# Mutating a minibinder against a Morganella 4'-phosphopantetheinyl transferase domain

The target is a 4'-phosphopantetheinyl transferase domain-containing protein from Morganella.

Target sequence: MPCTDRVTVWLADIPALCSDDKASAEVLAACGGAARNTPSFIAGRRLLAHAAGYEVLRTIHLSAQGKPCFPDPAQPRFSISHSRDYIALALTGGADIGLDIEVIRPRPRYLSLAARYFSVAEQSALHSAPDEETALQRFWHSWTAHEAVIKQRGETVWQIRPDDTDSSALDAQQLQLLALHTPECAVSLCCSVGLLCSPPQWICLLPE

Starting binder sequence: SEKERLYIELIIIELLKSDDTSPQRVEQYYKQLKKEGISSKLIVEDIIYMLKNTDYGEEYEILKKILPLIIEQVAKDGD

Here is the predicted structure of the unmutated complex.
């Protein structure tokens, strides 16, 4: 049973998690009729099995918003996200959480997205960037922050509000927003202010 | 418009990252786009644009499966 006072975050490489055919087959069998034979599904379920055990995989439901969850309130809360070759999982025995990962990469129309969906402070940070590489990094950092907030609320992308990431909005909801970024990926976690988060664990489940 | 294309792309990216790409989920996302007043023509055009600009891989295969489901929804709107 995961602790109620902390959240654990794992980061992993999807190709590495899918390279073990036997482990992949075991995960798909454990999922039963909900199984999908895609790299991102297999990687996510391997990660969940590592974190919470194989036996829970069959109990996963999709929320009304299409997000995987455990329906039993006695089971842990989790959030899972993938982008390109990377996947992240957050798990807690505490309250609801939201996690998002995005590979830092070129994004057509990112200034237009920011103008529509980001706060004034976030937009100012983009426009003050010394080069496009820094601007894209800041864009993806802000984007994953917004996604983490709406995921924590059980909402979807069309419900993004520019002020959702402001400290006053987070304080009003007793939430914190944690930046867990790597050089390659923007990673954001939204959770209750009382939860402790250790540095994310990079995981590699290679066969011997 | 550019704003409408951004909204279409945002919604489709969320679908691509989801564990649920069933016909029912695709229908839900299509109907959300229609609620925003976005034309069926623009939706199909932008998915085709995304398909042409996505490298072969998991996202490409999902887009390939989504497109005919969207076309089916567009045909239903003509009823």
């Amino acid at each position: 049973m995961p602790c109620t006072d902390r959240v654990t975050v794992w980061l992993a490489d999807i190709p590495a998690l899918c390279s073990d055919d036997k482990a992949s087959a075991e995960v798909l069998a454990a999922c039963g009729g909900a199984a999908r034979n895609t790299p991102s599904f297999i990687a996510g379920r391997r990660l969940l099995a590592h974190a919470a055990g194989y036996e829970v995989l069959r109990t996963i439901h999709l929320s009304a918003q299409g997000k995987p969850c455990f329906p039993d309130p006695a089971q842990p809360r989790f959030s899972i996200s993938h982008s390109r070759d990377y996947i992240a999982l957050a798990l807690t025995g505490g309250a609801d959480i939201g996690l998002d990962i995005e590979v830092i990469r070129p994004r057509p129309r990112y200034l237009s997205l920011a103008a529509r969906y980001f706060s004034v402070a976030e937009q100012s940070a983009l426009h003050s960037a010394p080069d496009e590489e820094t601007a894209l990094q800041r864009f993806w950092h802000s984007w994953t922050a917004h996604e983490a907030v709406i995921k924590q609320r059980g909402e979807t992308v069309w419900q993004i509000r520019p002020d959702d990431t402001d400290s006053s909005a987070l304080d009003a909801q007793q939430l914190q927003l944690l930046a867990l970024h790597t050089p390659e990926c923007a990673v954001s976690l939204c959770c209750s202010v009382g939860l402790l988060c250790s540095p994310p664990q990079w995981i590699c489940l290679l066969p011997e | 418009s550019e704003k409408e294309r951004l909204y279409i792309e945002l919604i489709i990216i969320e679908l691509l990252k989801s564990d649920d790409t069933s016909p029912q989920r695709v229908e839900q996302y299509y109907k959300q786009l229609k609620k925003e007043g976005i034309s069926s023509k623009l939706i199909v055009e932008d998915i085709i644009y995304m398909l042409k600009n996505t490298d072969y891989g998991e996202e490409y295969e999902i887009l390939k499966k989504i497109l005919p489901l969207i076309i089916e929804q567009v045909a239903k709107d003509g009823d």

All structures and binding outcomes here are computed by a model, and none has been measured.

## Variant 1

With p.Ile11Val, predicted affinity rises over the starting design. Binder position 11, in helix 1, rests against target Trp158 both before and after. Valine keeps the branched, nonpolar shape with less bulk and may fit beside the ring more easily, though the contacts alone do not explain the gain. The mutation is kept.

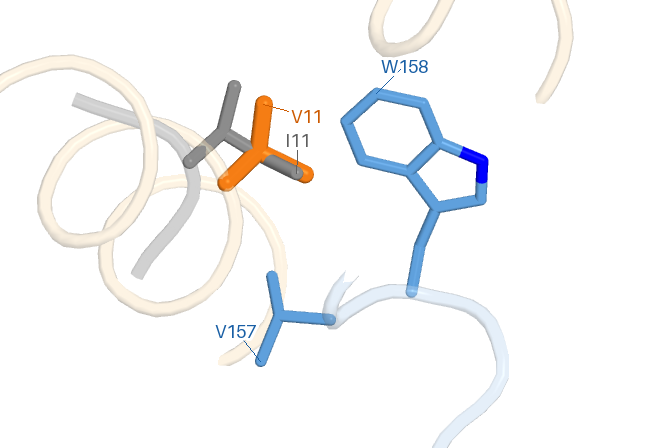
The p.Ile11Val site, with the old side chain gray, the new one orange, and target Val157 and Trp158 blue. Throughout, dashed lines are the polar contacts of just the one model drawn; some don't hold up in repeat predictions, and the text doesn't count them.

## Variant 2

The mutation p.Asp19Glu is computed to be favorable and is carried forward. In the binder loop after helix 1, Asp19 forms a salt bridge with target Arg45 and uses its backbone to hydrogen-bond to target Arg36. Glutamate preserves both, settles against target Phe41, Leu62 and Pro68, and adds a backbone-to-backbone hydrogen bond with target Gly66. Its extra methylene probably lets the loop sit against this nonpolar patch while the charge still reaches its partner.

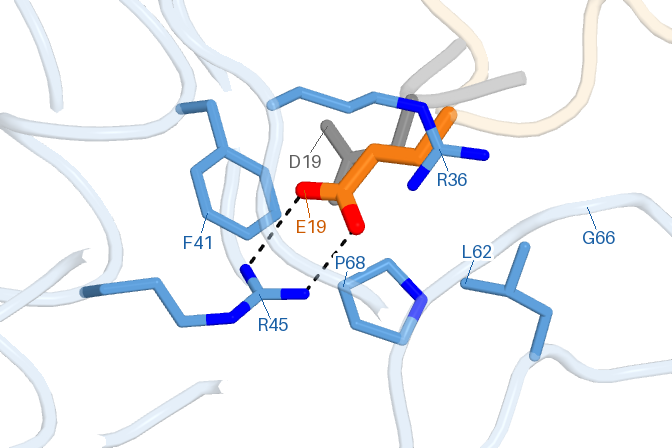
The p.Asp19Glu site among target Arg36, Phe41, Arg45, Leu62, Gly66 and Pro68.

## Variant 3

The pair p.Arg25Gln/p.Gln28Lys ranks higher and becomes the best design so far. In binder helix 2, Gln25 retains the arginine's hydrogen bond to the backbone of target Ala64 but gives up contact with target Gln65. Binder position 28, previously without a steady partner, now bonds to the Ala64 backbone too. A long hydrogen-bond donor such as lysine plausibly helps anchor the helix, although neither mutation is tested alone.

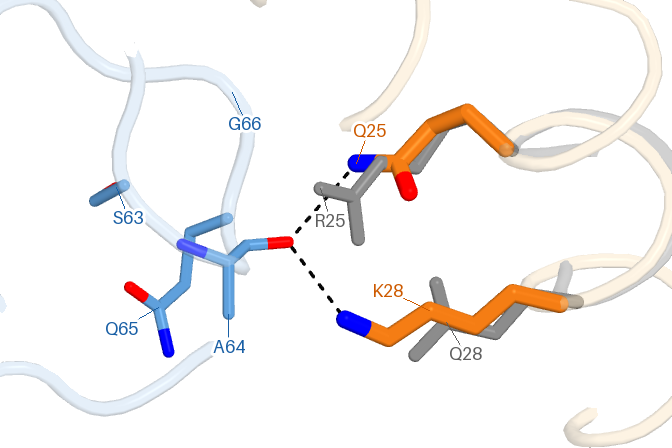
The p.Arg25Gln/p.Gln28Lys sites beside target Ser63, Ala64, Gln65 and Gly66.

## Variant 4

For p.Glu14Asp/p.Asp55Glu/p.Glu59Tyr/p.Leu67Lys, predicted affinity rises, and the whole set is kept. In binder helix 1, Glu14 pairs with target Lys67 but also lies near the negative charge of target Glu147. The shorter aspartate withdraws from both while staying against target Val157, so relief of repulsion may outweigh the lost salt bridge.

In a binder loop, the new Glu55 and its neighbor Tyr56 gain contact with target Pro108. Binder Glu2 also picks up a salt bridge with target Arg109. In binder helix 4, Tyr59 only grazes the target, and position 67 has no lasting contact before or after. The credit cannot be assigned to any one mutation.

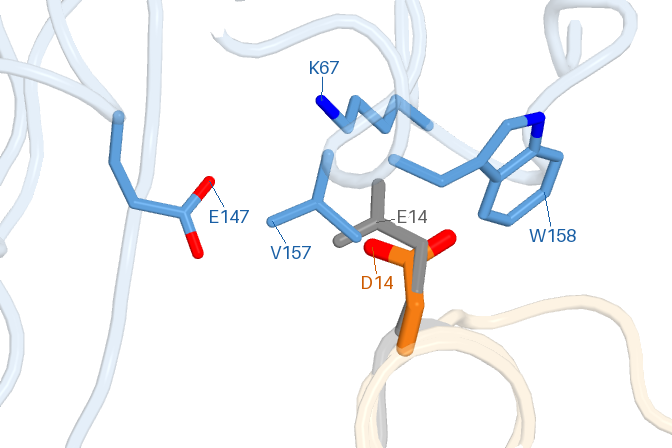
The p.Glu14Asp site with target Lys67, Glu147, Val157 and Trp158.

## Variant 5

The set p.Leu6Glu/p.Leu10Ala/p.Lys28Arg/p.Gln32Met ranks lower than the best design so far and is dropped. In binder helix 1, Leu10 nestles against target Tyr117, Trp143, Val157 and Trp158, a surface that alanine hardly reaches. Binder Glu6 gains a salt bridge with target Arg107 but loses the leucine's contact with target Leu113. Binder positions 28 and 32 keep their partners, which points to lost hydrophobic packing as the likely cost.

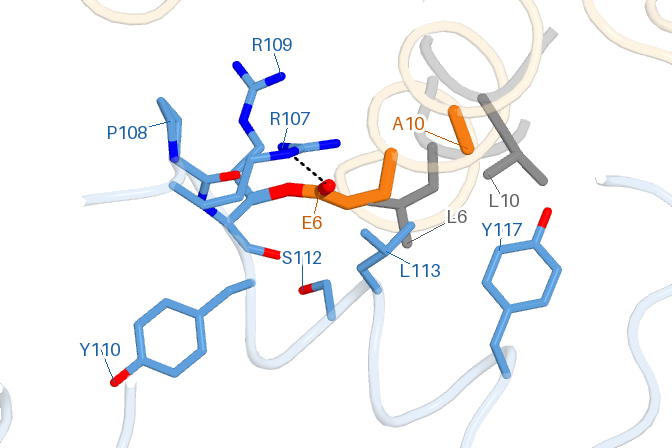
The p.Leu6Glu/p.Leu10Ala sites near target Arg107, Arg109, Ser112, Leu113 and Tyr117.

## Variant 6

With p.Lys3Gly/p.Thr21Gln, predicted affinity is about unchanged, and neither mutation is adopted. Binder position 3, early in helix 1, only brushes target Arg116 in either form. The binder loop gains a hydrogen bond from Gln21 to target Arg36, while binder Glu2 loses its salt bridge with target Arg109. These changes may cancel, or both may matter little.

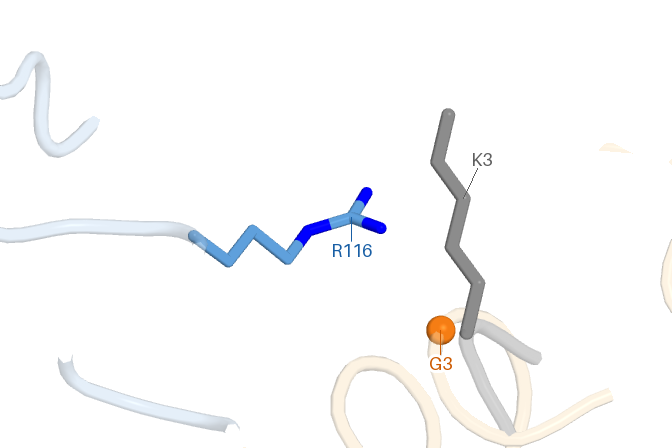
The p.Lys3Gly site beside target Arg116.

## Variant 7

The combination p.Arg5Trp/p.Leu6Tyr/p.Lys28Leu/p.Tyr29Phe is computed to be strongly unfavorable and is discarded. Binder Trp5 removes a positive charge near target Arg109, and binder Tyr6 keeps the leucine's partners while adding a backbone hydrogen bond to target Arg107. However, binder Tyr7 loses its packing against target Trp158, as does binder Leu10 against target Tyr117, suggesting that the larger rings shift helix 1. In binder helix 2, Leu28 cannot supply the hydrogen bond to target Ala64, and Phe29 only skims target Trp158.

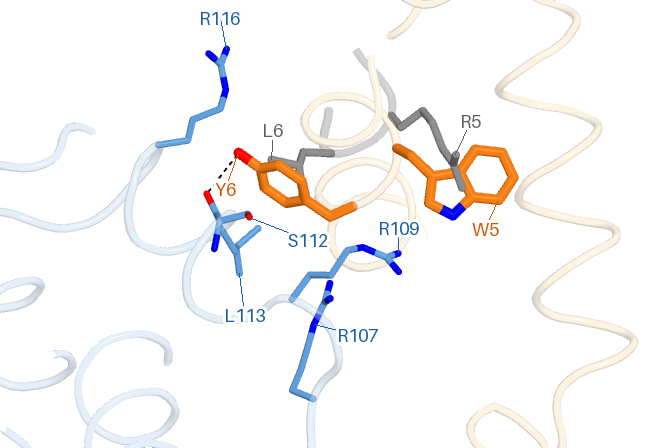
The p.Arg5Trp/p.Leu6Tyr sites with target Arg107, Arg109, Ser112, Leu113 and Arg116.

## Variant 8

On its own, p.Lys3Gly ranks about level with the best design so far and is not kept. A glancing contact with target Arg116 becomes a hydrogen bond from the binder backbone. The lysine side chain appears to contribute little here.

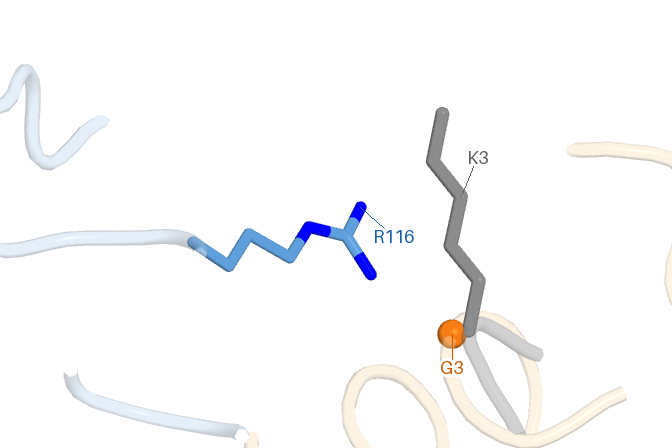
A close-up of p.Lys3Gly and target Arg116.

## Variant 9

The mutation p.Leu51Ile leaves predicted affinity essentially the same and is set aside. Binder position 51, in helix 3, has no persistent target contact with either side chain, consistent with a neutral swap between similar nonpolar residues.

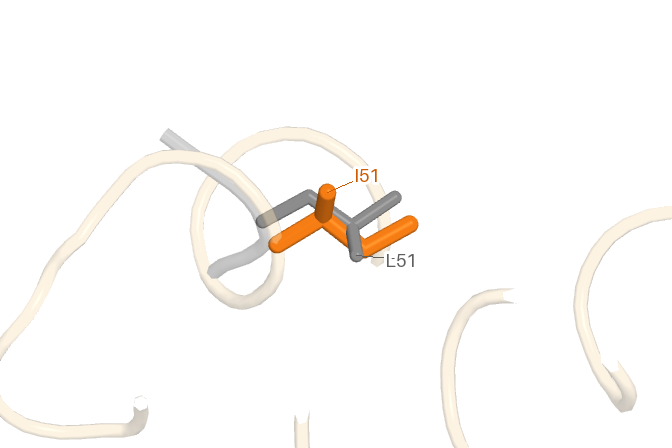
The p.Leu51Ile site, with no target residue near enough to be drawn.

## Variant 10

Introducing p.Asp46Asn is computed to be roughly neutral, so the best design so far stands. In binder helix 3, asparagine turns a marginal contact with target Arg109 into a hydrogen bond, while binder Leu10 trades target Trp158 for Leu113. An extra hydrogen bond need not help, perhaps because here it comes with the loss of a negative charge near an arginine.

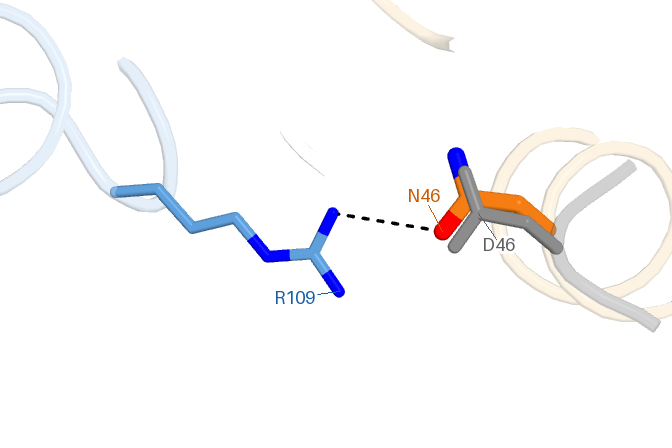
The p.Asp46Asn site next to target Arg109.

## Variant 11

With p.Glu9Thr/p.Glu19Ile, predicted affinity falls sharply, and the pair is rejected. It removes the charges that link binder Glu9 in helix 1 to target Arg107 and Arg109, and binder Glu19 to target Arg45. Losing these salt bridges is a plausible cause, but the variant cannot be placed reliably on the target, so its new contacts are unknown.

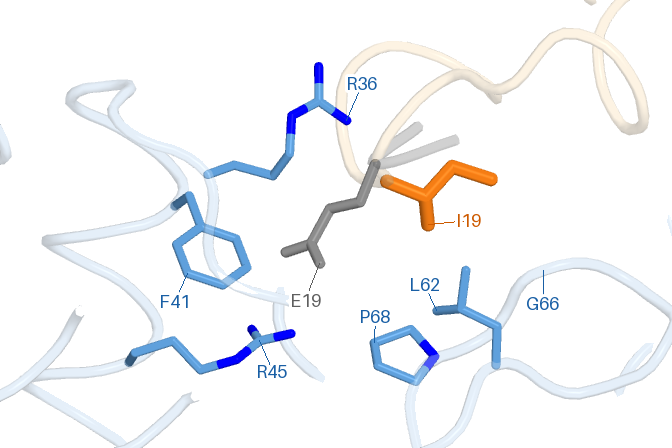
The p.Glu19Ile site with target Arg36, Phe41, Arg45, Leu62, Gly66 and Pro68.

## Variant 12

The set p.Glu2Ala/p.Lys3Leu/p.Asp14Asn/p.Glu19Ser ranks far lower and is not carried forward. Its binding position is uncertain, leaving only the old contacts to reason from. Binder Ala2 cannot form the salt bridge with target Arg109, and binder Ser19 lacks both the charge for target Arg45 and the length that suited the nearby nonpolar patch. The other mutations may also contribute.

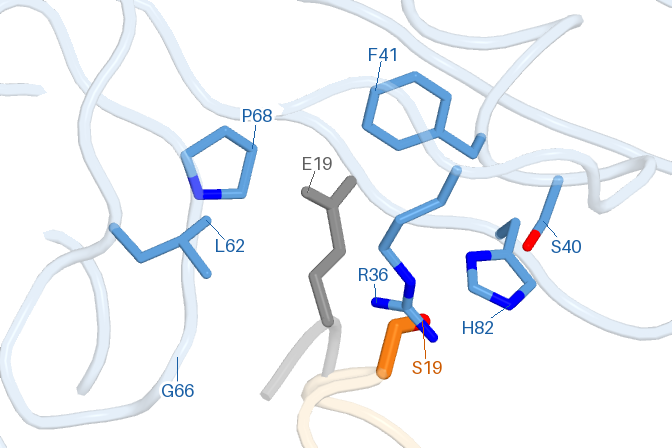
The p.Glu19Ser site, with the variant laid onto the earlier design's pose, near target Arg36, Phe41, Leu62 and Pro68.

## Variant 13

The single mutation p.Glu9Met is computed to be unfavorable, so glutamate stays. The salt bridges from binder Glu9 to target Arg107 and Arg109 vanish, and methionine finds no stable contact in their place. Because methionine is also long and flexible, this isolated change suggests that the charge is what matters.

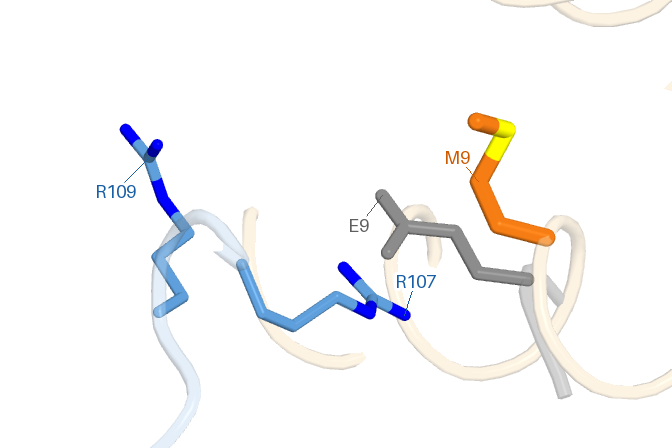
The p.Glu9Met site with target Arg107 and Arg109.

## Variant 14

For p.Leu6Phe/p.Glu9Tyr/p.Leu10Ile/p.Ser18Asp, predicted affinity falls steeply, and none is kept. The set removes the charge of binder Glu9, reshapes the helix 1 residues that meet target Leu113 and Tyr117, and adds a charge where the binder loop touches target Gly66. No dependable complex emerges to show which change costs most.

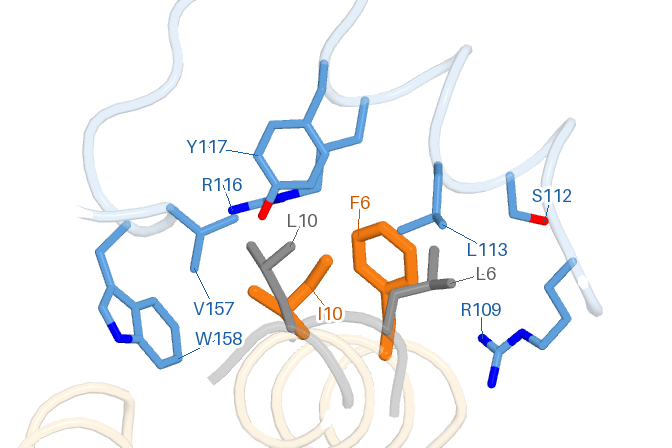
The p.Leu6Phe/p.Leu10Ile sites near target Arg109, Leu113, Tyr117, Val157 and Trp158.

## Variant 15

The pair p.Glu19Arg/p.Lys28Ile ranks lower and is dropped. Binder Arg19 loses the glutamate's packing, backbone hydrogen bonds and salt bridge, and merely grazes target Arg36, Ser40 and His82. A positive side chain is probably unwelcome near target Arg45. Binder Ile28 and Gln25 also no longer bond to target Ala64, so both the loop and helix 2 lose contacts.

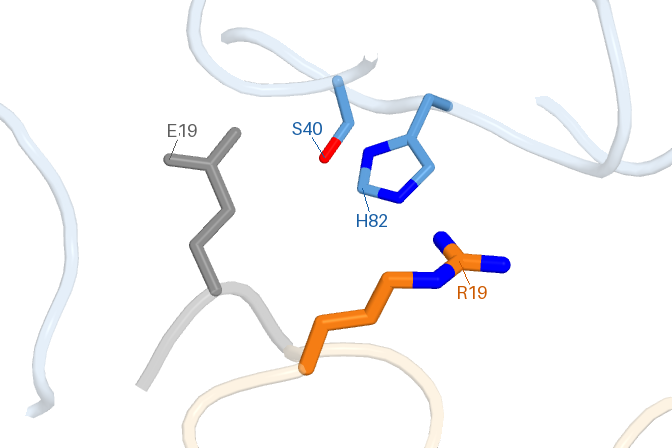
The p.Glu19Arg site, with the old binder laid onto the new pose, beside target Ser40 and His82.

## Variant 16

Together, p.Glu19Gln/p.Glu58Leu are computed to be highly unfavorable and are rejected. Glutamine at binder position 19 is close to glutamate in size but cannot form a salt bridge with target Arg45. In binder helix 4, Leu58 likewise removes the charge paired with target Arg84 and Arg105. Lost electrostatic attraction is a reasonable inference, although the modelled complex is too uncertain to confirm it.

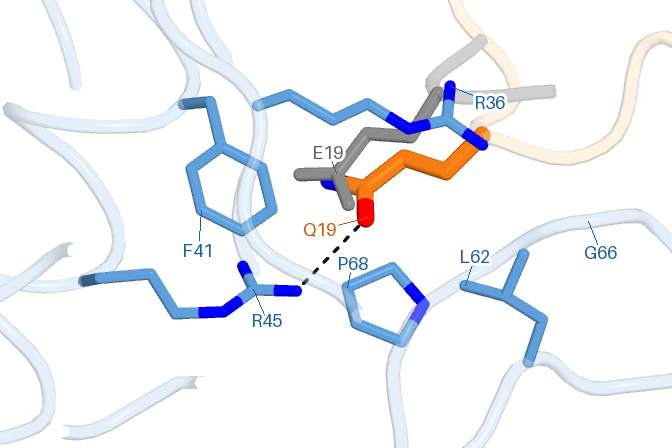
The p.Glu19Gln site among target Arg36, Phe41, Arg45, Leu62, Gly66 and Pro68.

## Variant 17

With p.Val11Ile/p.Glu19Lys, the design ranks far lower, and the best design so far is retained. Binder position 11 returns to the less favored isoleucine, and position 19 reverses the charge that paired with target Arg45. Both probably contribute, but there is no trustworthy structure from which to read new contacts.

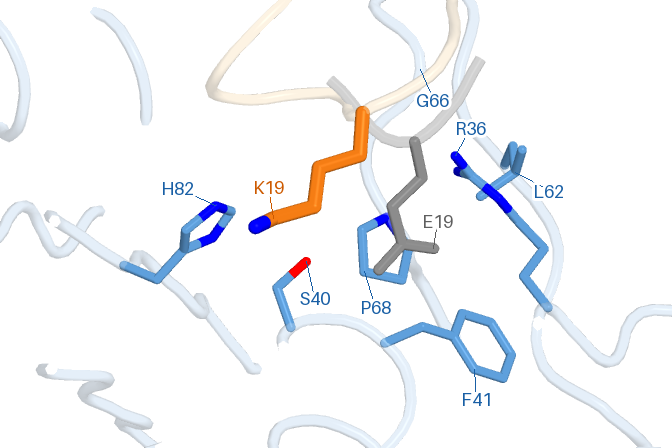
The p.Glu19Lys site, with the variant laid onto the earlier design's pose, near target Arg36, Phe41, Leu62 and Pro68.

## Variant 18

For p.Tyr7Met/p.Asp20Glu, predicted affinity falls, and the pair is left out. Binder Met7 still lies against target Trp158, and binder Glu20 turns a faint loop contact into a salt bridge with target Arg36. Meanwhile, binder Glu19 loses its backbone hydrogen bond to that arginine, binder Ser18 leaves target Gly66, and binder Leu10 leaves target Trp158. These losses may outweigh the new salt bridge and further contacts gained by binder Lys17 and Leu33.

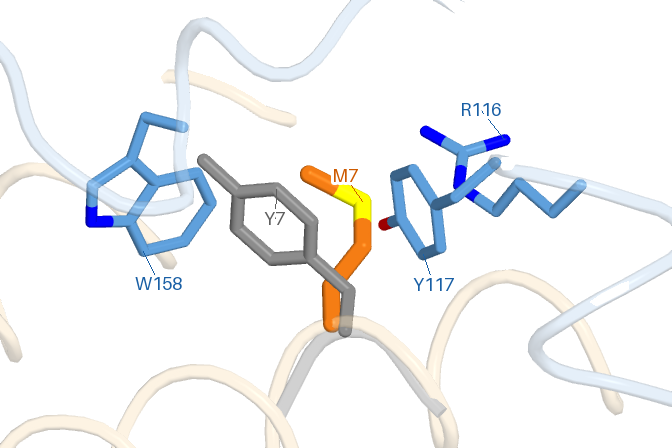
The p.Tyr7Met site with target Arg116, Tyr117 and Trp158.

## The overall best design

Variant 4 is the overall best, ranking far higher than the start with a confidently predicted interface. It carries p.Ile11Val/p.Glu14Asp/p.Asp19Glu/p.Arg25Gln/p.Gln28Lys/p.Asp55Glu/p.Glu59Tyr/p.Leu67Lys.

Final binder sequence: SEKERLYIELVIIDLLKSEDTSPQQVEKYYKQLKKEGISSKLIVEDIIYMLKNTEYGEYYEILKKIKPLIIEQVAKDGD

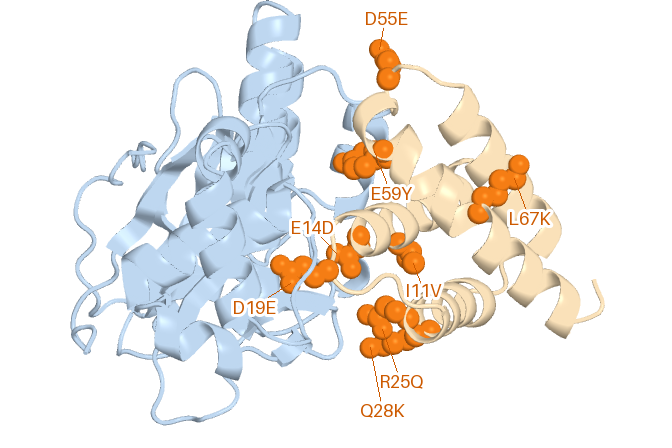
The whole final complex, with the target pale blue, the binder pale orange, and side chains that differ from the start as orange spheres.

## What this target wants from a binder

The predictions favor acidic side chains that reach the target's arginines. The clearest cases are binder Glu9, facing target Arg107 and Arg109, and binder Glu19, which pairs with target Arg45 and, unlike aspartate, also covers target Phe41, Leu62 and Pro68. Binder Glu58 may serve similarly at target Arg84 and Arg105.

They also favor a closely fitted nonpolar face on binder helix 1: Leu6 against target Leu113, Leu10 against the aromatic patch around target Tyr117, and Tyr7 and a compact Val11 against target Trp158. Grouped mutations give more tentative support to a short Asp14 on the binder, and to hydrogen-bond donors at binder positions 25 and 28 for the backbone of target Ala64.

The predictions argue against removing the charge at binder position 9, neutralizing or reversing it at 19, changing the leucines at 6 and 10, or making 28 nonpolar, though only the first is tested alone. Changes tried at binder positions 3, 21, 46 and 51 make little difference, and a new polar contact is not in itself enough to raise predicted affinity.